A glutamate on one helix of the target lay against the CDR3 loop of the starting nanobody, accepting hydrogen bonds from both side chain and backbone. The target was a DUF2524 domain-containing protein from Bacillaceae, possibly just one domain of it, and the site was almost entirely helical. Every structure and outcome here came from computation, and no affinity was measured.

Target: MATRQSVENCLQQCEEVLRIASDEYTQGAKQEHYNDESYIEAQGLLQTAANEIETLVASGNLQQREQLKLMRNQIQQMQHNMIVLNR

Starting nanobody (VHH): QVQLQESGGGLVQAGGSLRLSCAASGRTRIIRMVGWFRQAPGKEREFVTAITLSGGTTNYADSVKGRFTISRDNAKNTAYLQMNSLKPEDTAVYYCAGSYSFLSTAIESFQYWGQGTQVTVSS

The predicted pose of the binder on its target:
Amino acid sequence: MATRQSVENCLQQCEEVLRIASDEYTQGAKQEHYNDESYIEAQGLLQTAANEIETLVASGNLQQREQLKLMRNQIQQMQHNMIVLNR
Amino acid sequence: QVQLQESGGGLVQAGGSLRLSCAASGRTRIIRMVGWFRQAPGKEREFVTAITLSGGTTNYADSVKGRFTISRDNAKNTAYLQMNSLKPEDTAVYYCAGSYSFLSTAIESFQYWGQGTQVTVSS
Repeated sequence: MATRQSVENCLQQCEEVLRIASDEYTQGAKQEHYNDESYIEAQGLLQTAANEIETLVASGNLQQREQLKLMRNQIQQMQHNMIVLNR
Repeated sequence: QVQLQESGGGLVQAGGSLRLSCAASGRTRIIRMVGWFRQAPGKEREFVTAITLSGGTTNYADSVKGRFTISRDNAKNTAYLQMNSLKPEDTAVYYCAGSYSFLSTAIESFQYWGQGTQVTVSS
């Protein structure tokens, strides 16, 4: 079972990762042919957060899994946005 | 563009203490965890301790629990390793490492590495 503290810490960290990625996405949307290394780093942060959510989802209770799945959806949407923009 | 720089290594007698520092520069907000690893001659690099930069959650290898303490000063982008009650088996090159992860202390999850600082503990 994931602890309540570990789930709370994960959600807080994921919110910060989303803010970092959103900043990079916004900069990428403003600049045609944006290929900044910081954009790629933000994509790495998102993937790492997604992997860590999966670790906790596997061992969470019902409430914890619901919270983590909502955060996972937000992260996946940002990953999708960043991939589509980079095309 | 994230750079990590260790300092504070040296020679110390068994039972002594040292304090290592890891200063981070560049785009440090992407670092979610700072860890310390060590490598003795002829051995693989092994986990020593780590701290998350948001929340301050710590993790310690069993061999150093109670003797080593990790901390951070986010205003200075610096993590510290206080090493007390040092033993000859603590002799190693100590590396500071930075990770995107805030849960995993596996060595492959650490993306950024310092050059290492030598710690030698004599009998």

Residues are numbered sequentially along each chain, with no antibody scheme applied. That glutamate was target E52. The binder's CDR1 faced the stretches around target E16 and E41, while CDR2 lay by target N9 and Q13. Each mutant was built on the incumbent, the best design so far, and compared with it.

## Mutant 1: Y112->H

Y112->H ranked lower than the incumbent and was dropped. This binder CDR3 position only grazed target E41, whether it held tyrosine or histidine. Elsewhere, binder T57 lost its hydrogen bond to target N9. The effect may have been indirect, since the local contacts did not explain it.

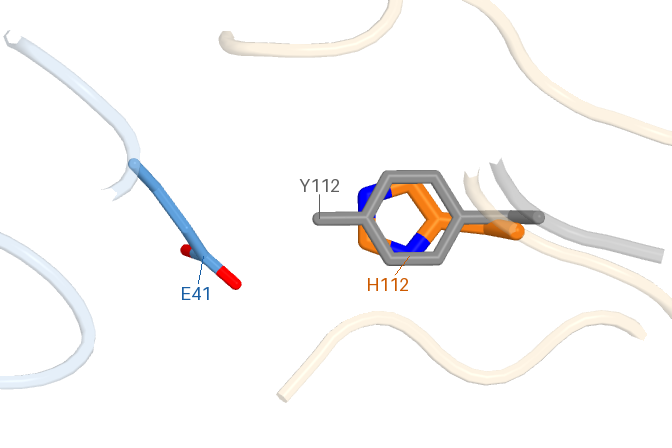
Y112->H beside target E41, with the old side chain in gray, the new one in orange and target residues in blue. The close-ups each come from a single predicted structure, whose polar contacts are dashed; the text counts only contacts that most of the models share.

## Mutant 2: F102->N

F102->N came out far behind in the prediction and was discarded. In CDR3, binder F102 had rested against target C10, Q13 and E52, with its backbone hydrogen-bonded to E52. The asparagine mutant could not be placed reliably on the target. A small polar amide probably could not replace the ring's broad nonpolar surface.

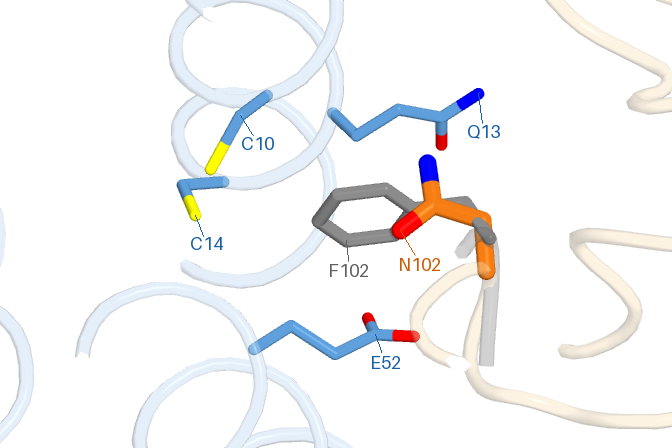
F102->N, laid onto the incumbent's pose, with target C10, Q13, C14 and E52.

## Mutant 3: R32->K

R32->K scored far below the incumbent, so arginine stayed. Binder R32, in CDR1, had hydrogen-bonded to target Q13, formed a salt bridge with E16 and lain against E16 and L45. Lysine kept the positive charge, yet no dependable binding geometry emerged. This suggested a need for arginine's longer reach and flat, hydrogen-bonding guanidinium group.

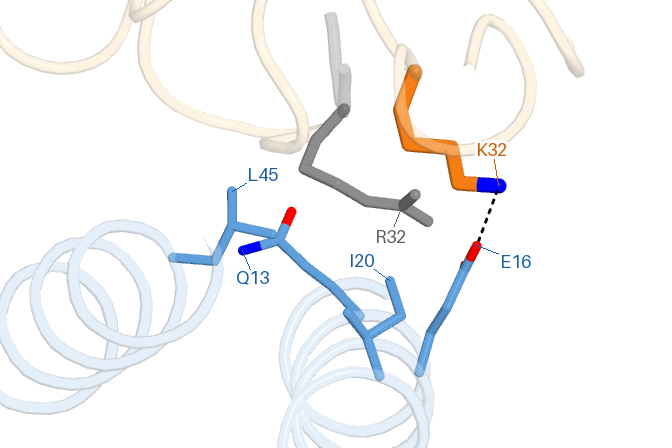
R32->K with target Q13, E16, I20 and L45.

## Mutant 4: F102->L

With F102->L, predicted binding was much weaker, and the edit was rejected. Leucine preserved the nonpolar character of the binder side chain next to target C10, Q13 and E52, but the arrangement of the complex became uncertain. Together with the asparagine result, this pointed to the size and flatness of the aromatic ring as the features that mattered.

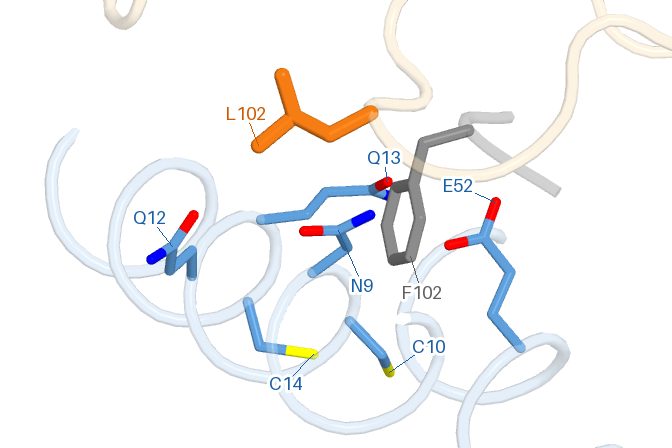
F102->L with target N9, C10, Q12, Q13, C14 and E52.

## Mutant 5: L103->K

L103->K was computed to be strongly unfavorable and was not kept. Binder L103, in CDR3, had nestled against target E52 and L56 while its backbone hydrogen-bonded to E52. Lysine might have paired with that glutamate, but the model found no convincing placement. A flexible, charged side chain was probably a poor partner for target L56.

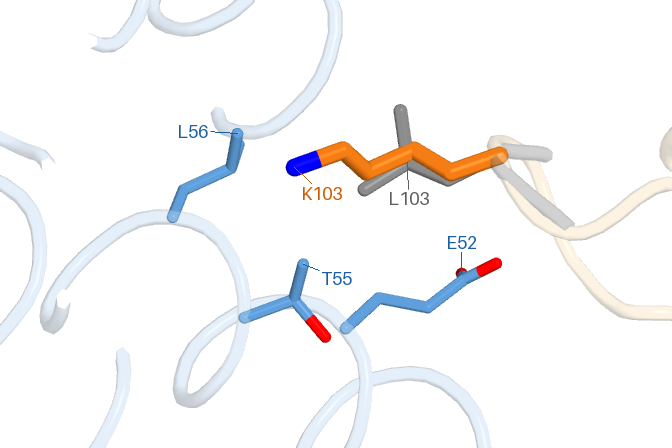
L103->K, laid onto the incumbent's pose, with target E52, T55 and L56.

## Mutant 6: T57->M

T57->M came out ahead in the prediction and became the incumbent. Binder T57, in CDR2, had made a hydrogen bond to target N9. Methionine gave that up and lay along target Q5, S6 and N9, while the backbone of binder S54 gained a hydrogen bond to N9. The longer, flexible side chain plausibly helped by covering more of the helix, since even polar residues offer carbon atoms to pack against.

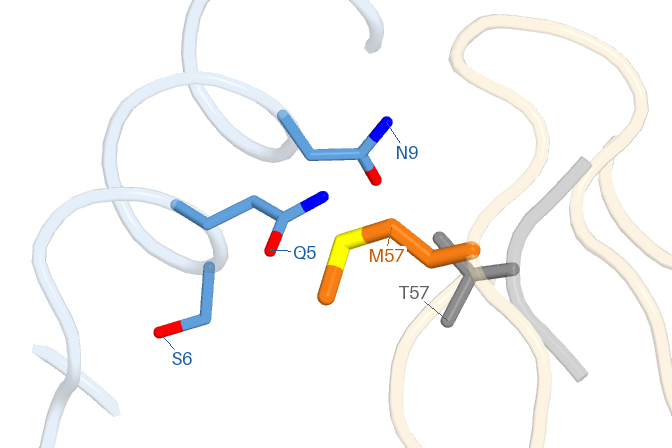
T57->M with target Q5, S6 and N9.

## Mutant 7: L103->Y

L103->Y ranked far lower, and the T57->M design remained the incumbent. Where binder L103 had fitted against target E52 and L56, tyrosine left the binder without a trustworthy position. With lysine also disfavored, the spot seemed to suit a compact aliphatic group. A bulky ring may have disturbed the backbone's approach to E52.

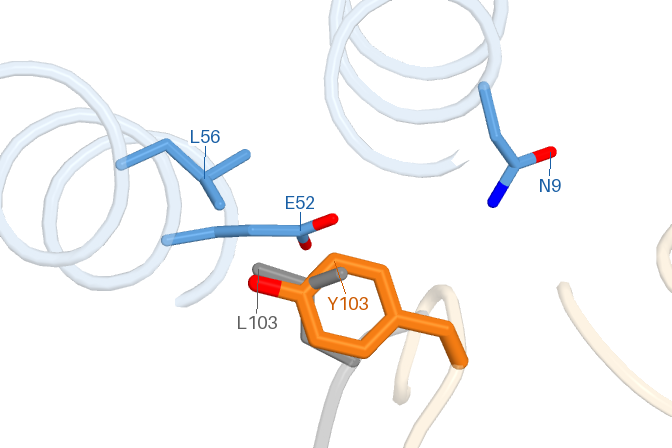
L103->Y with target N9, E52 and L56.

## Mutant 8: Y100->K

Predicted binding was much weaker for Y100->K, which was set aside. In the incumbent's CDR3, Y100 covered target E41, G44, L45 and T48. The lysine mutant yielded no reliable complex. Glycine leaves an open patch on a helix that a flat ring can cover, and a slender charged chain probably could not do the same, even with E41 nearby.

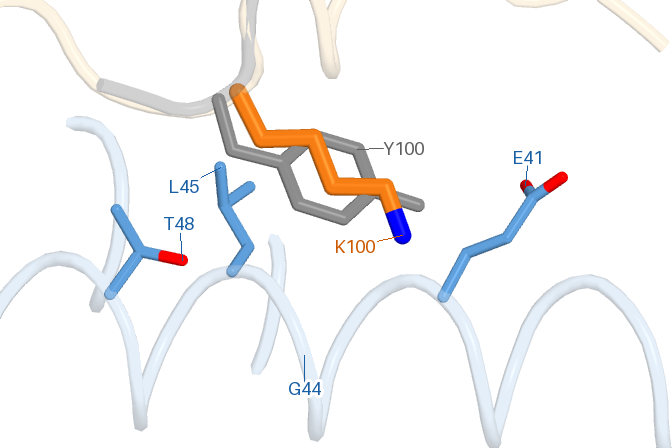
Y100->K, laid onto the incumbent's pose, with target E41, G44, L45 and T48.

## Mutant 9: I30->D

I30->D fell far behind in the prediction and was discarded. Binder I30, in CDR1, had leaned on target E41 and L45, whereas the aspartate mutant's placement was unresolved. The edit likely carried a double cost, removing a nonpolar partner for L45 and bringing negative charge close to E41.

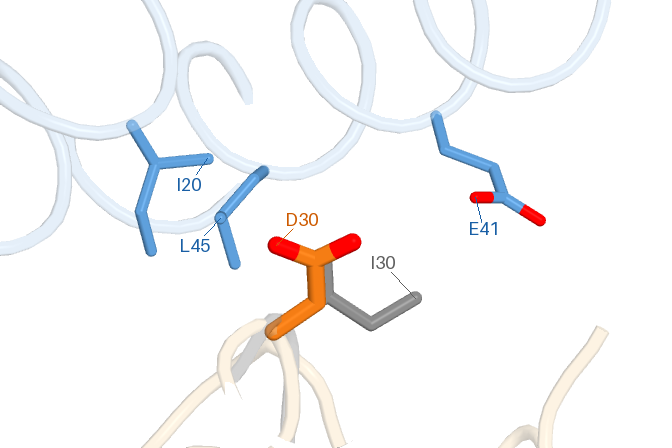
I30->D, laid onto the incumbent's pose, with target I20, E41 and L45.

## Mutant 10: S54->Q

S54->Q scored about level with the incumbent, so serine was retained. Binder S54, in CDR2, had hydrogen-bonded to target Q12 and E16, and through its backbone to N9 and Q13. Glutamine kept the backbone bond to Q13, bonded to the backbone of Q12 and lay against both residues.

Target E16 also changed partners, forming a salt bridge with binder R29 while R32 merely rested against it. The gains and losses appeared to cancel.

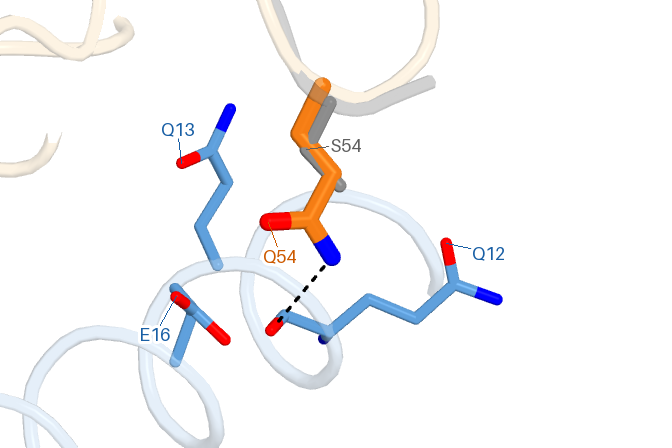
S54->Q with target Q12, Q13 and E16.

## Mutant 11: R27->L

R27->L was computed to be unfavorable and was not carried forward. In CDR1, binder R27 had formed salt bridges with target E37 and E41 and lain against S38. Leucine only brushed S38 and E41. A shorter, uncharged side chain probably had little to offer this acidic patch.

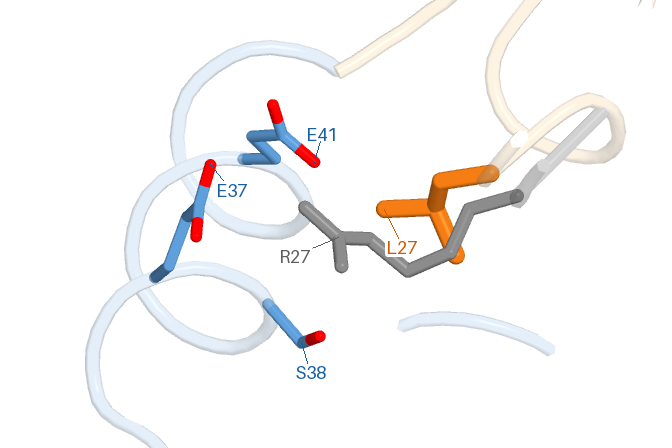
R27->L with target E37, S38 and E41.

## Mutant 12: S104->R

S104->R scored below the incumbent and was dropped. The backbone of binder S104, in CDR3, had hydrogen-bonded to target E52. Arginine lost that bond and made only glancing contact with E52, with no salt bridge, although binder S54 gained packing against target Q13. Loop geometry seemed to count for more here than an added opposite charge.

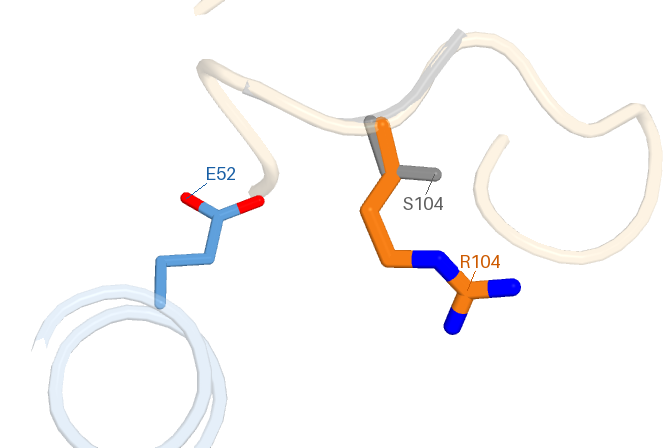
S104->R with target E52.

## Mutant 13: S101->N

S101->N ranked far lower, so serine stayed. Binder S101, in CDR3, had hydrogen-bonded to target E52. Asparagine can also donate hydrogen bonds, but the mutant had no well-defined position on the target. Its larger amide may not have fitted where the short hydroxyl met the glutamate.

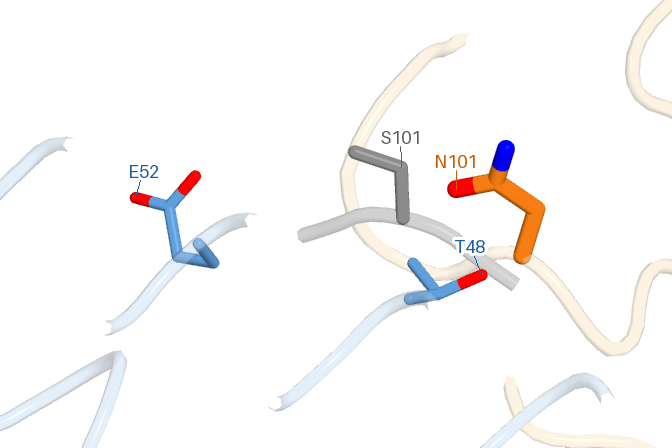
S101->N with target T48 and E52.

## Mutant 14: S54->L

Predicted binding was stronger with S54->L, which joined T57->M in the new incumbent. Leucine gave up serine's hydrogen bonds to target N9, Q12 and E16, kept the backbone bond to Q13, and settled against Q12, Q13 and E16. Binder R32 lost its salt bridge with E16, and binder M57 lost contact with target S6.

Packing along the carbon stems of these polar residues apparently outweighed the losses, perhaps because exposed hydrogen bonds compete with water. The result also suggested that R32 mattered for more than its salt bridge.

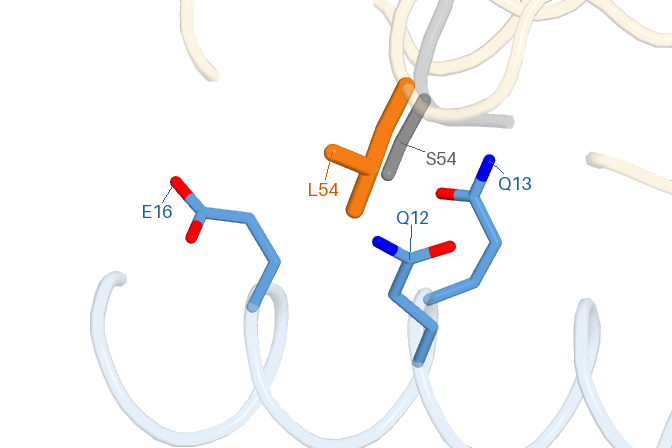
S54->L with target Q12, Q13 and E16.

## Mutant 15: Y100->W

Y100->W was computed to be roughly neutral, and tyrosine was kept. At this binder position tryptophan covered the same target residues: E41, G44, L45 and T48. Elsewhere, binder R27 exchanged its salt bridge with target E37 for one with E24, and binder R29 gained one with E16. Set beside the lysine result, this suggested that the patch needed an aromatic face but gained little from a larger one.

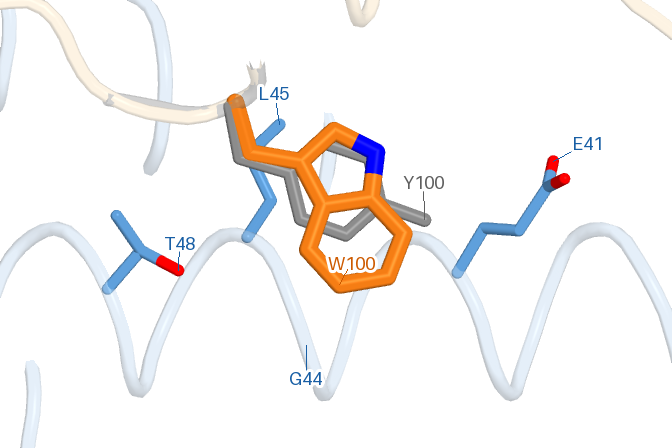
Y100->W with target E41, G44, L45 and T48.

## Mutant 16: L54->W

L54->W came out far behind in the prediction, so leucine remained. Tryptophan still lay against target Q12 and Q13 but lost the contact with E16 and the backbone hydrogen bond to Q13. The salt bridges of binder R27 and R29 shifted as they had in the neutral Y100->W mutant, making them an unlikely cause. The indole was probably too bulky to let CDR2 sit close, whereas serine, glutamine and leucine had all preserved that backbone bond.

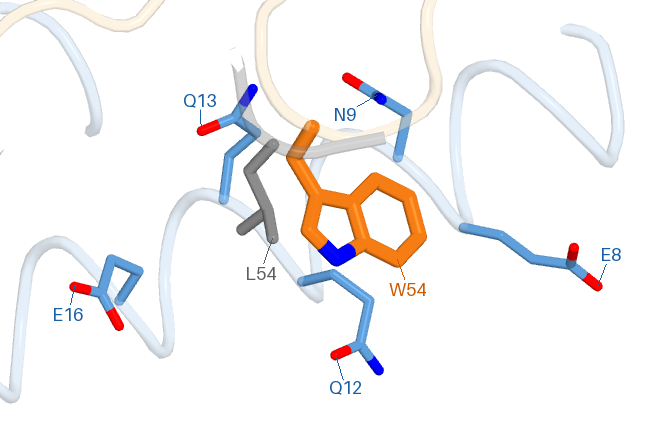
L54->W with target E8, N9, Q12, Q13 and E16.

## The resulting design

The best design overall carried T57->M + S54->L, both in CDR2. It ranked higher than the starting nanobody, and its predicted interface was moderately confident.

Final nanobody: QVQLQESGGGLVQAGGSLRLSCAASGRTRIIRMVGWFRQAPGKEREFVTAITLLGGMTNYADSVKGRFTISRDNAKNTAYLQMNSLKPEDTAVYYCAGSYSFLSTAIESFQYWGQGTQVTVSS

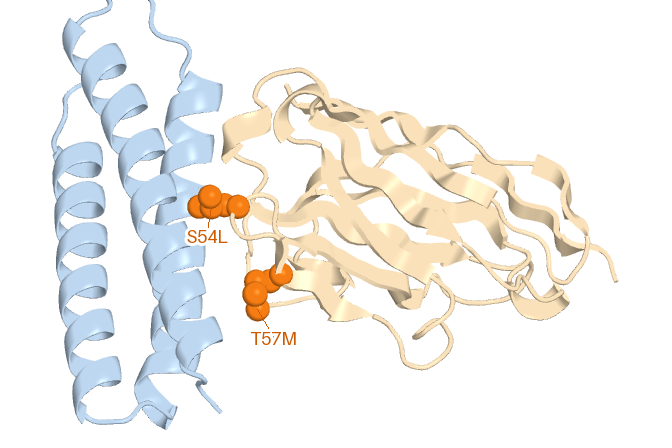
The whole final complex, with the target in pale blue, the binder in pale orange and the side chains that differ from the start as orange spheres.

## What this target wants

The predictions favored a closely fitted CDR3 around target E52, with a small hydroxyl at binder S101 and backbone hydrogen bonds from F102, L103 and S104. They favored phenylalanine at 102 against target C10, Q13 and A49, leucine at 103 against target L56, and tyrosine or tryptophan at 100 over target G44 and L45.

In CDR1, they favored nonpolar I30 against target L45, R32 reaching target Q13, and R27 facing the acidic E37 and E41. The computed gains came from CDR2, where medium-sized nonpolar side chains, L54 and M57, lay along the target helix from Q5 to E16.

The predictions argued against charge at binder positions 30, 100 and 103, extra bulk at 101, 103 and 104, tryptophan at 54, and leucine at 27. Even mild-looking edits such as R32->K, F102->L and Y112->H were disfavored, which suggested that matching a residue's general class was not enough on this surface.